# Variants of a nanobody against a UBP-type domain

The starting design is a 124-residue nanobody for which modelling finds no settled position on its target, a UBP-type domain-containing protein from the Terrabacteria group. Every structure and binding effect described here is computed, not measured.

Target: MTVRTDPHLALVRPVTPRAPGCEECLATRSPWVHLRLCLTCGHVGCCDSSPNRHARRHAAADGHPIVASLEPGEDWRWCFVHEAFV

Starting design: DVQLVESGGGLVQPGGSLRLSCAASGFTFSSYNMGWFRQAPGKEREFIGAITSRVGSSYYAVSEKGRFTISRDNSKNTLYLQMNSLRPEDTAVYYCAADKRDDPRTRAEYYDYWGQGTLVTVSS

The predicted pose of the binder on its target:
Amino acid sequence: MTVRTDPHLALVRPVTPRAPGCEECLATRSPWVHLRLCLTCGHVGCCDSSPNRHARRHAAADGHPIVASLEPGEDWRWCFVHEAFV
Amino acid sequence: DVQLVESGGGLVQPGGSLRLSCAASGFTFSSYNMGWFRQAPGKEREFIGAITSRVGSSYYAVSEKGRFTISRDNSKNTLYLQMNSLRPEDTAVYYCAADKRDDPRTRAEYYDYWGQGTLVTVSS
């Protein structure tokens, strides 16, 4: 098992998902595949397999690189900047 | 012509160890995230763990944490699974899989390429 300290973990806060699906996709009636939770602000965005990739866009635009999966059975966290599990 | 070929399976006693290898060809191995899965008779394919392409960061299913270690050697285009403290319930066909996506995947339907599997039998 590999454990990595990521300085972006300082940006993680207690959050509640802000929406029941990808916020931007819900507003435009666009599809998503899987959901990611921004661990800094609670933004819910669609994953990189989705047409729009809103989770990645949010991470870049707002400087919030740490996400968790919202999919059942997944308890990982991911840093978009370092491209690594954290 | 993509190939993933698992090897190293076999019969082992409970408490034993086994190291599986997955030899890759036909694609740029270093650009792919790699995963290990297994399938016991009559059960669905189960995620074991994954390792990222560039950093080598790994993630494991909670039930397998601490007993299994995933590693890769990009110079040899080979993925490894070290299994320790084996138990009869680890008996399964073990598969390696490759996924080119940027964010991690832990579900089988999202992996692009698959090996044919290697059988591991843990017999009491």

Residues are numbered sequentially along each chain, not by an antibody scheme. All mutations are in the nanobody, and each variant is made from and compared with the working design, the best one so far.

## R101K+P104I

Computed binding goes up with R101K+P104I, which becomes the working design. The nanobody now takes a defined position. In CDR3, I104 rests against the target's W76, W78 and F85, an aromatic patch suited to a nonpolar side chain, and its backbone hydrogen-bonds to target R36. K101 only grazes target S49. This comparison does not separate the two mutations.

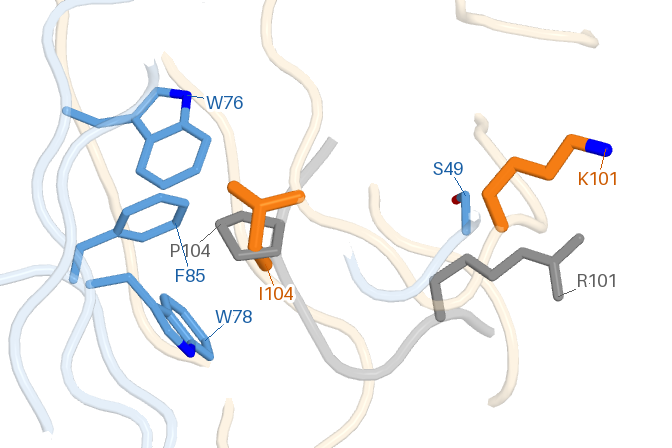
R101K+P104I near target S49, W76, W78 and F85, with old side chains gray, new ones orange and target residues blue. Throughout, dashed lines are the polar contacts of just the one model drawn; some don't hold up in repeat predictions, and the text doesn't count them.

## S58M+Y110S

S58M+Y110S is predicted to be very damaging. S58 in CDR2 has only marginal contact with target F85, while Y110 in CDR3 lies against target H34 and hydrogen-bonds to it. Serine is probably too short to do the same, though methionine's bulk may also explain why the variant has no reliable placement.

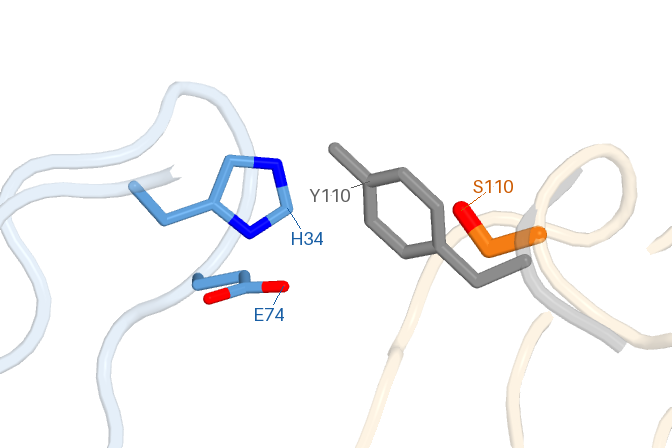
Y110S overlaid on the working design's pose, with target H34 and E74.

## K101R

With K101R the nanobody is less likely to bind, by the model. Its position becomes uncertain again, so P104I alone is not enough and lysine contributes in this setting. Both side chains are positive, and lysine's faint contact with target S49 does not explain the difference.

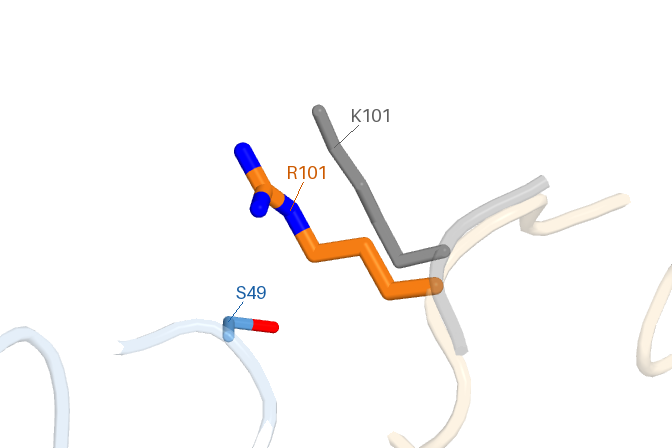
K101R beside target S49, superimposed on the working design's pose.

## Y59R+D102S

Y59R+D102S is predicted to destabilize the complex greatly, leaving no clear binding mode. Y59 in CDR2 hydrogen-bonds to target D75 and lies against D75, W76 and F85, whereas D102 in CDR3 has no consistent partner. Trading an aromatic ring for a flexible, charged chain is the likelier cause, but it is not tested alone.

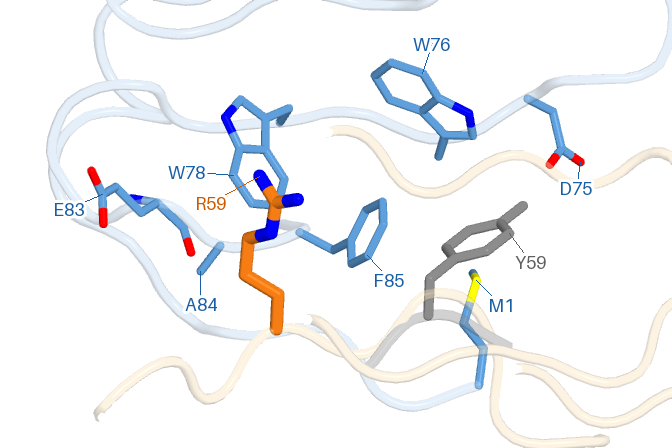
Y59R laid onto the working design's pose, among target D75, W76, W78 and F85.

## Y110L

Computed binding goes down sharply with Y110L, and the interface is no longer well defined. Leucine keeps some nonpolar bulk but lacks tyrosine's ring and hydroxyl, which suggests that bulk alone cannot replace the contact with target H34.

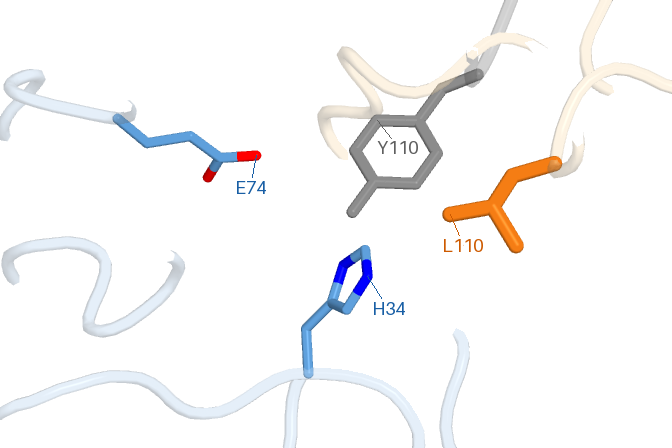
Y110L with target H34 and E74.

## V55L+S57F+Y110D

V55L+S57F+Y110D is predicted to be very harmful, and the model cannot place the variant reliably. In the working design's CDR2, V55 touches target E83, and S57 sits against target A84 while hydrogen-bonding to the backbone of F85. Phenylalanine may crowd that close approach, but the tyrosine at target H34 is also removed, so the cause is unresolved.

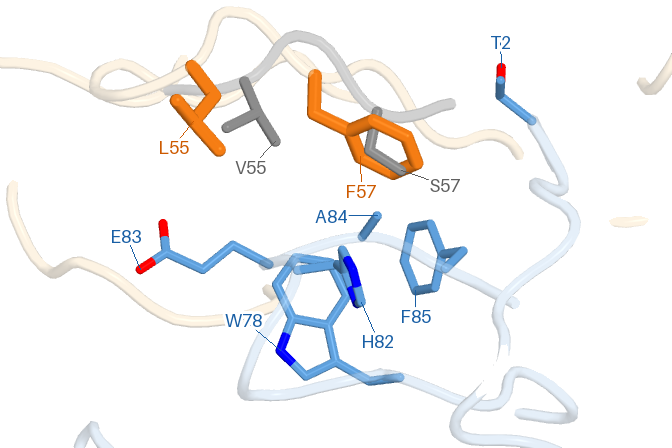
V55L and S57F near target E83, A84 and F85.

## T52F+I104M+Y110Q

By the model, T52F+I104M+Y110Q is far less likely to bind and has no settled orientation. T52 in CDR2 and I104 both meet the target's W78 and F85, where larger or longer side chains may not fit. Replacing Y110, the partner of target H34, could contribute as well.

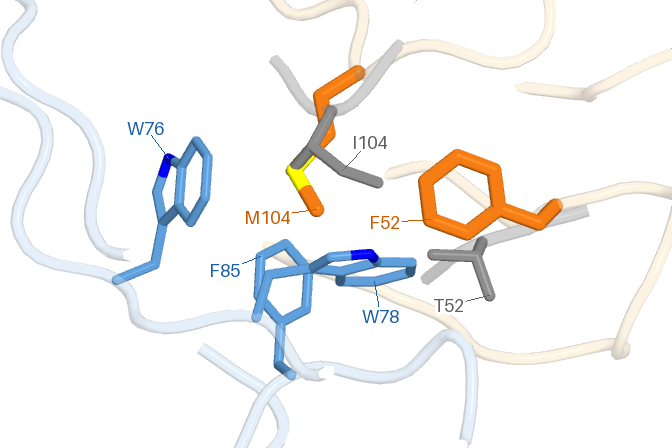
T52F and I104M beside target W76, W78 and F85.

## Y110V

Y110V is predicted to be harmful, and the nanobody's placement becomes doubtful. Valine's side chain cannot reproduce tyrosine's hydrogen bond to target H34. The contacts do not explain why the penalty is milder than with leucine.

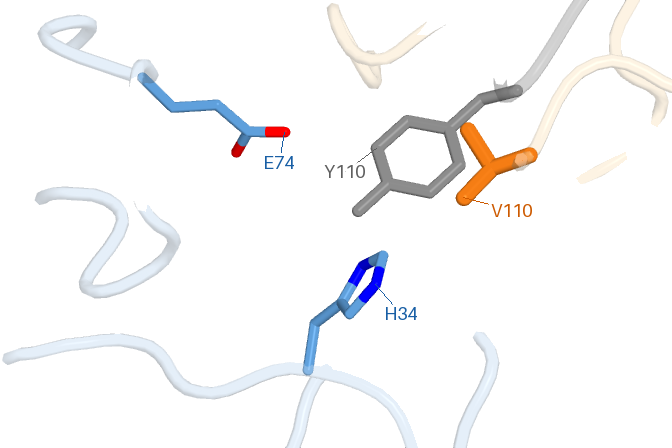
Y110V next to target H34 and E74.

## R54T+D103H

R54T+D103H sends computed binding far down, with no dependable structure for the complex. D103 in CDR3 forms a salt bridge with target R36, hydrogen-bonds to S49 and nestles along C47 to S49. Both mutations remove a like-charge pairing, R54 with target R56 and D103 with target D48, but losing the salt bridge plausibly outweighs any relief.

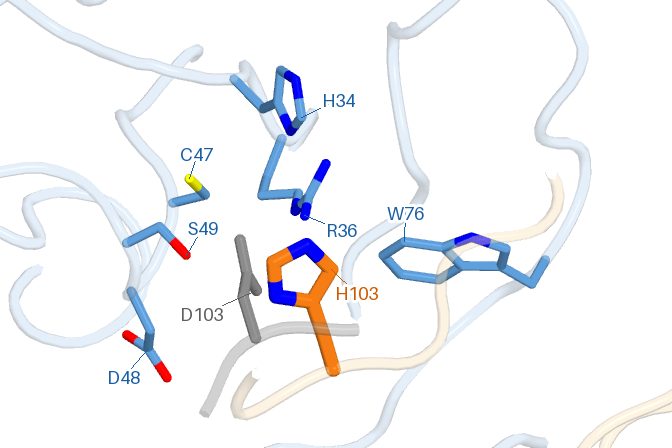
D103H overlaid on the working design's pose, with target R36, C47, D48 and S49.

## S57R

S57R alone is predicted to be severely damaging, and the defined interface disappears. Serine fits against target A84 and bonds to the backbone of F85. Those residues lie in a strand, and so close an approach probably leaves little room for arginine.

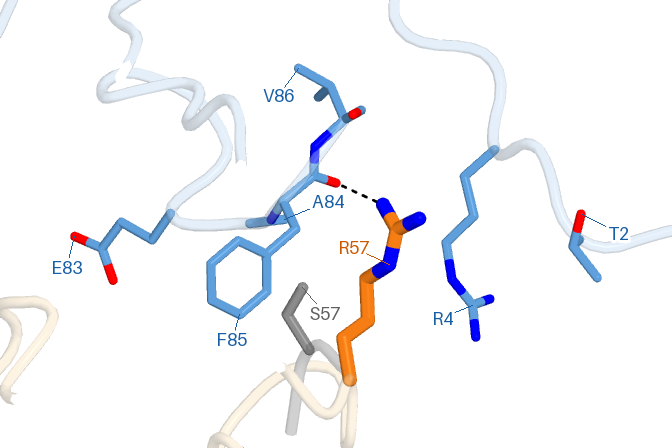
S57R near target E83, A84, F85 and V86.

## D103V

D103V is predicted to destabilize the complex strongly, leaving its geometry uncertain. Valine is similar to aspartate in size, but its side chain can neither pair with target R36 nor hydrogen-bond to S49. This single mutation suggests that the site depends on the carboxylate, despite the nearby negative charge of target D48.

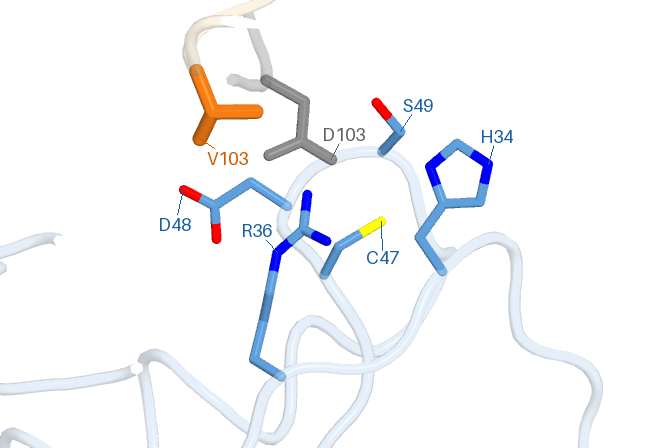
D103V superimposed on the working design's pose, beside target R36, C47, D48 and S49.

## V55R

V55R is predicted to be helpful and joins R101K+P104I in the working design. Valine only touches target E83, whereas arginine keeps that contact and adds a salt bridge. Giving this acidic strand residue a positive partner is the likely source of the gain.

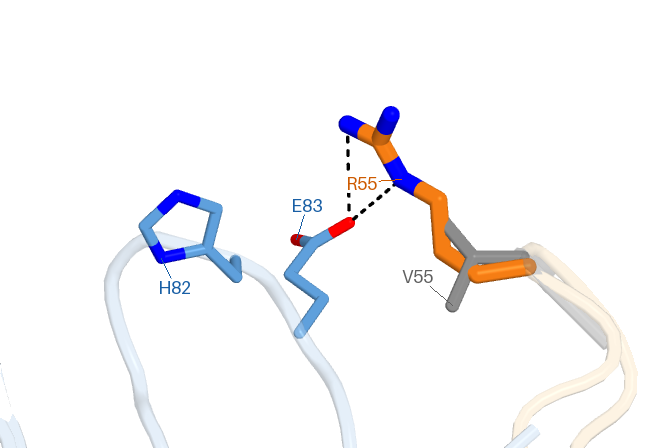
V55R with target H82 and E83.

## D103T+R105Y

Computed binding drops steeply with D103T+R105Y, and no clear arrangement remains. Threonine can form hydrogen bonds but, like valine, lacks the charge to pair with target R36. R105 in CDR3 only brushes target H34 and E74, so D103T is the stronger suspect, although R105Y may add to the loss.

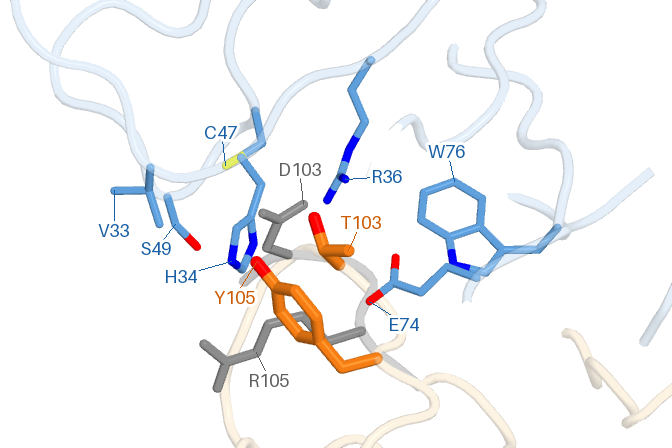
D103T+R105Y laid onto the working design's pose, near target H34, R36, S49 and E74.

## S57I+R107Y

S57I+R107Y makes the nanobody much less likely to bind, by the model, and its position is unresolved. Isoleucine puts a branched, nonpolar group where serine approaches target A84 and F85. In CDR3, R107 lies along target P72 and E74 and hydrogen-bonds to the P72 backbone, and tyrosine may suit that acidic loop less well. Either change could be responsible.

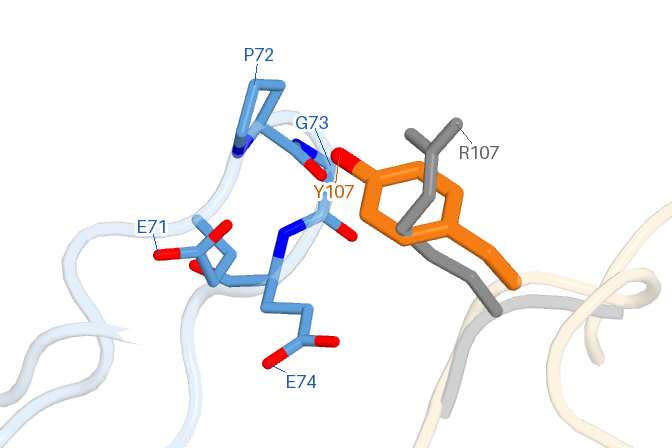
R107Y overlaid on the working design's pose, along target E71, P72, G73 and E74.

## T52D+S58T+I104V

T52D+S58T+I104V is predicted to be highly damaging and yields no trustworthy placement. Aspartate brings a charge to where T52 meets target W78 and F85, and valine shortens the side chain that covers the same patch from CDR3. Both could weaken nonpolar packing, while the effect of S58T at the edge of target F85 is unknown.

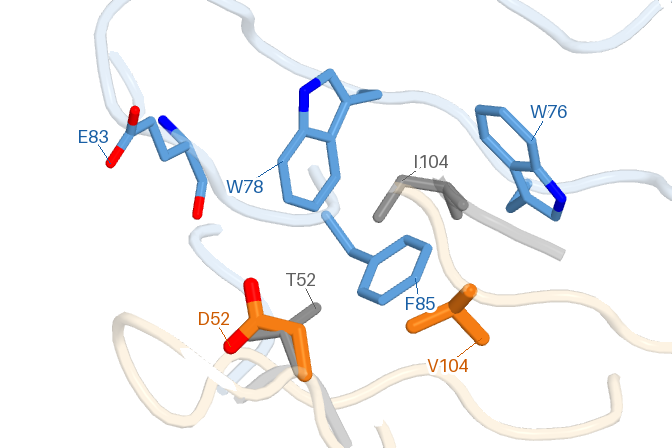
T52D and I104V superimposed on the working design's pose, with target W76, W78 and F85.

## R55L+Y59F

A large fall in computed binding follows R55L+Y59F, and the binding mode becomes unclear. Leucine cannot form the salt bridge to target E83, and phenylalanine lacks the hydroxyl for a hydrogen bond to target D75. Nonpolar contact appears insufficient at one or both sites.

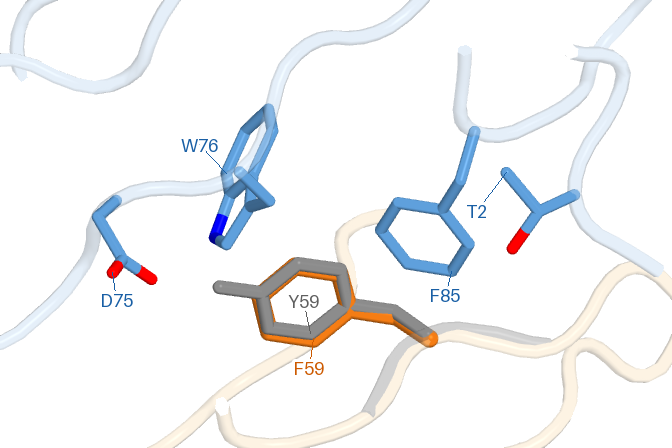
Y59F laid onto the working design's pose, beside target D75, W76 and F85.

## K101S+I104P+Y110D

K101S+I104P+Y110D is predicted to stabilize the complex greatly and becomes the working design. S101, like lysine, just grazes target S49. The restored P104 covers target W76, W78 and F85 without isoleucine's backbone hydrogen bond to R36. D110 gives up the contact with target H34 and sits near the like-charged E74.

These local changes do not explain the gain, but nanobody D102 now engages the target, touching D48, making a backbone hydrogen bond to S49 and forming a salt bridge with R53. CDR3 may have settled into a better-fitting shape that no longer needs Y110. No single mutation can be credited.

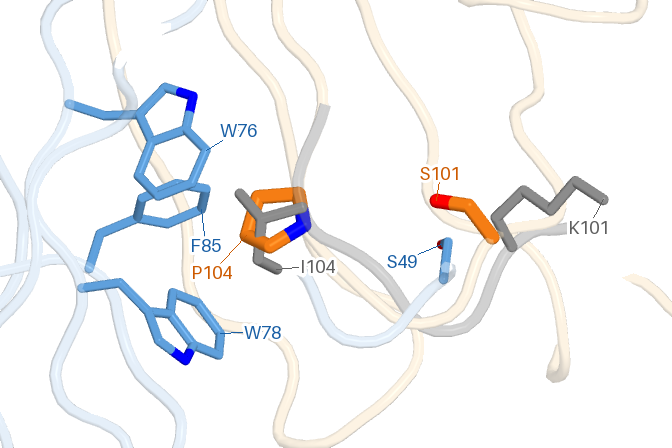
K101S and I104P near target S49, W76, W78 and F85.

## R105S

R105S is predicted to be very harmful, although the nanobody keeps a defined position. In the working design, R105 now rests on target H34 and hydrogen-bonds to H34 and S49, despite the nearby positive R36. Serine merely skims target E74.

Nanobody S101 gains a hydrogen bond to target S49, but D102 loses its contacts with target D48 and S49, and Y59 its packing against target D75. The arginine therefore seems to support the interface beyond its own contacts.

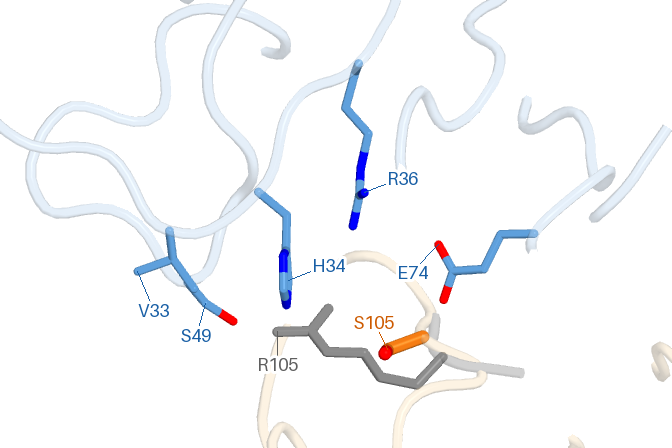
R105S among target H34, R36, S49 and E74.

## R55G+S58T+P104I

Computed binding goes far down with R55G+S58T+P104I, and the complex has no settled geometry. Glycine removes the salt bridge to target E83, S58T alters a marginal contact with target F85, and isoleucine replaces the rigid proline on the aromatic patch. P104I is part of an earlier gain, so either its effect depends on its neighbors or the other mutations drive this loss.

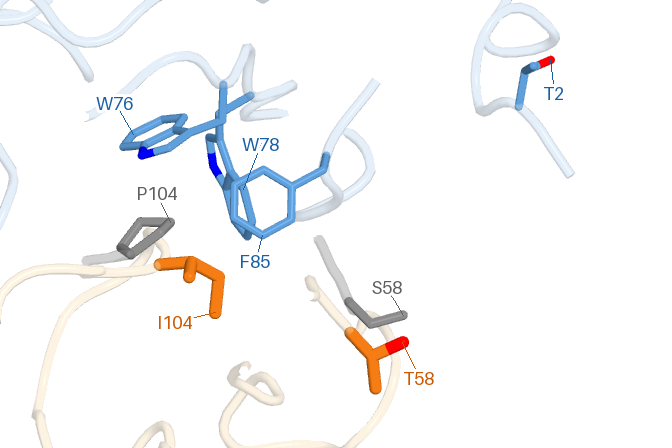
S58T and P104I with target W76, W78 and F85.

## V55R+R101S+Y110D

The best design overall comes from the K101S+I104P+Y110D variant. It differs from the start by V55R+R101S+Y110D, has a confidently modelled interface and is predicted to be far more likely to bind.

Final design: DVQLVESGGGLVQPGGSLRLSCAASGFTFSSYNMGWFRQAPGKEREFIGAITSRRGSSYYAVSEKGRFTISRDNSKNTLYLQMNSLRPEDTAVYYCAADKSDDPRTRAEDYDYWGQGTLVTVSS

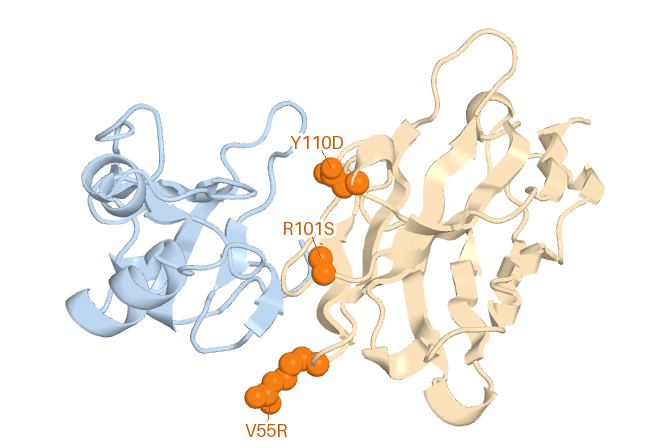
The final complex, with the target pale blue, the nanobody pale orange and side chains that differ from the start as orange spheres.

The predictions favor a binder whose CDR2 and CDR3 cover the target's W76, W78 and F85 with compact side chains at 52 and 104 and a tyrosine at 59, which also bonds to target D75. Around that patch they favor complementary charges: R54 and R55 for target E83, D102 for target R53, D103 for target R36, and R107 for target E71. Hydrogen bonds complete the interface, from S57 to the target's F85 backbone, R105 to target H34 and S49, and T106 to target E74.

Single mutations give the clearest support for a positive residue at 55, a small one at 57, aspartate at 103 and arginine at 105. The predictions accordingly disfavor bulk at 57, loss of the acid at 103 and shortening at 105, and, less certainly, bulk or charge at 52. Position 110 depends on context: tyrosine is preferred alongside K101 and I104, yet aspartate belongs to the best design alongside S101 and P104, so these three positions are best judged together.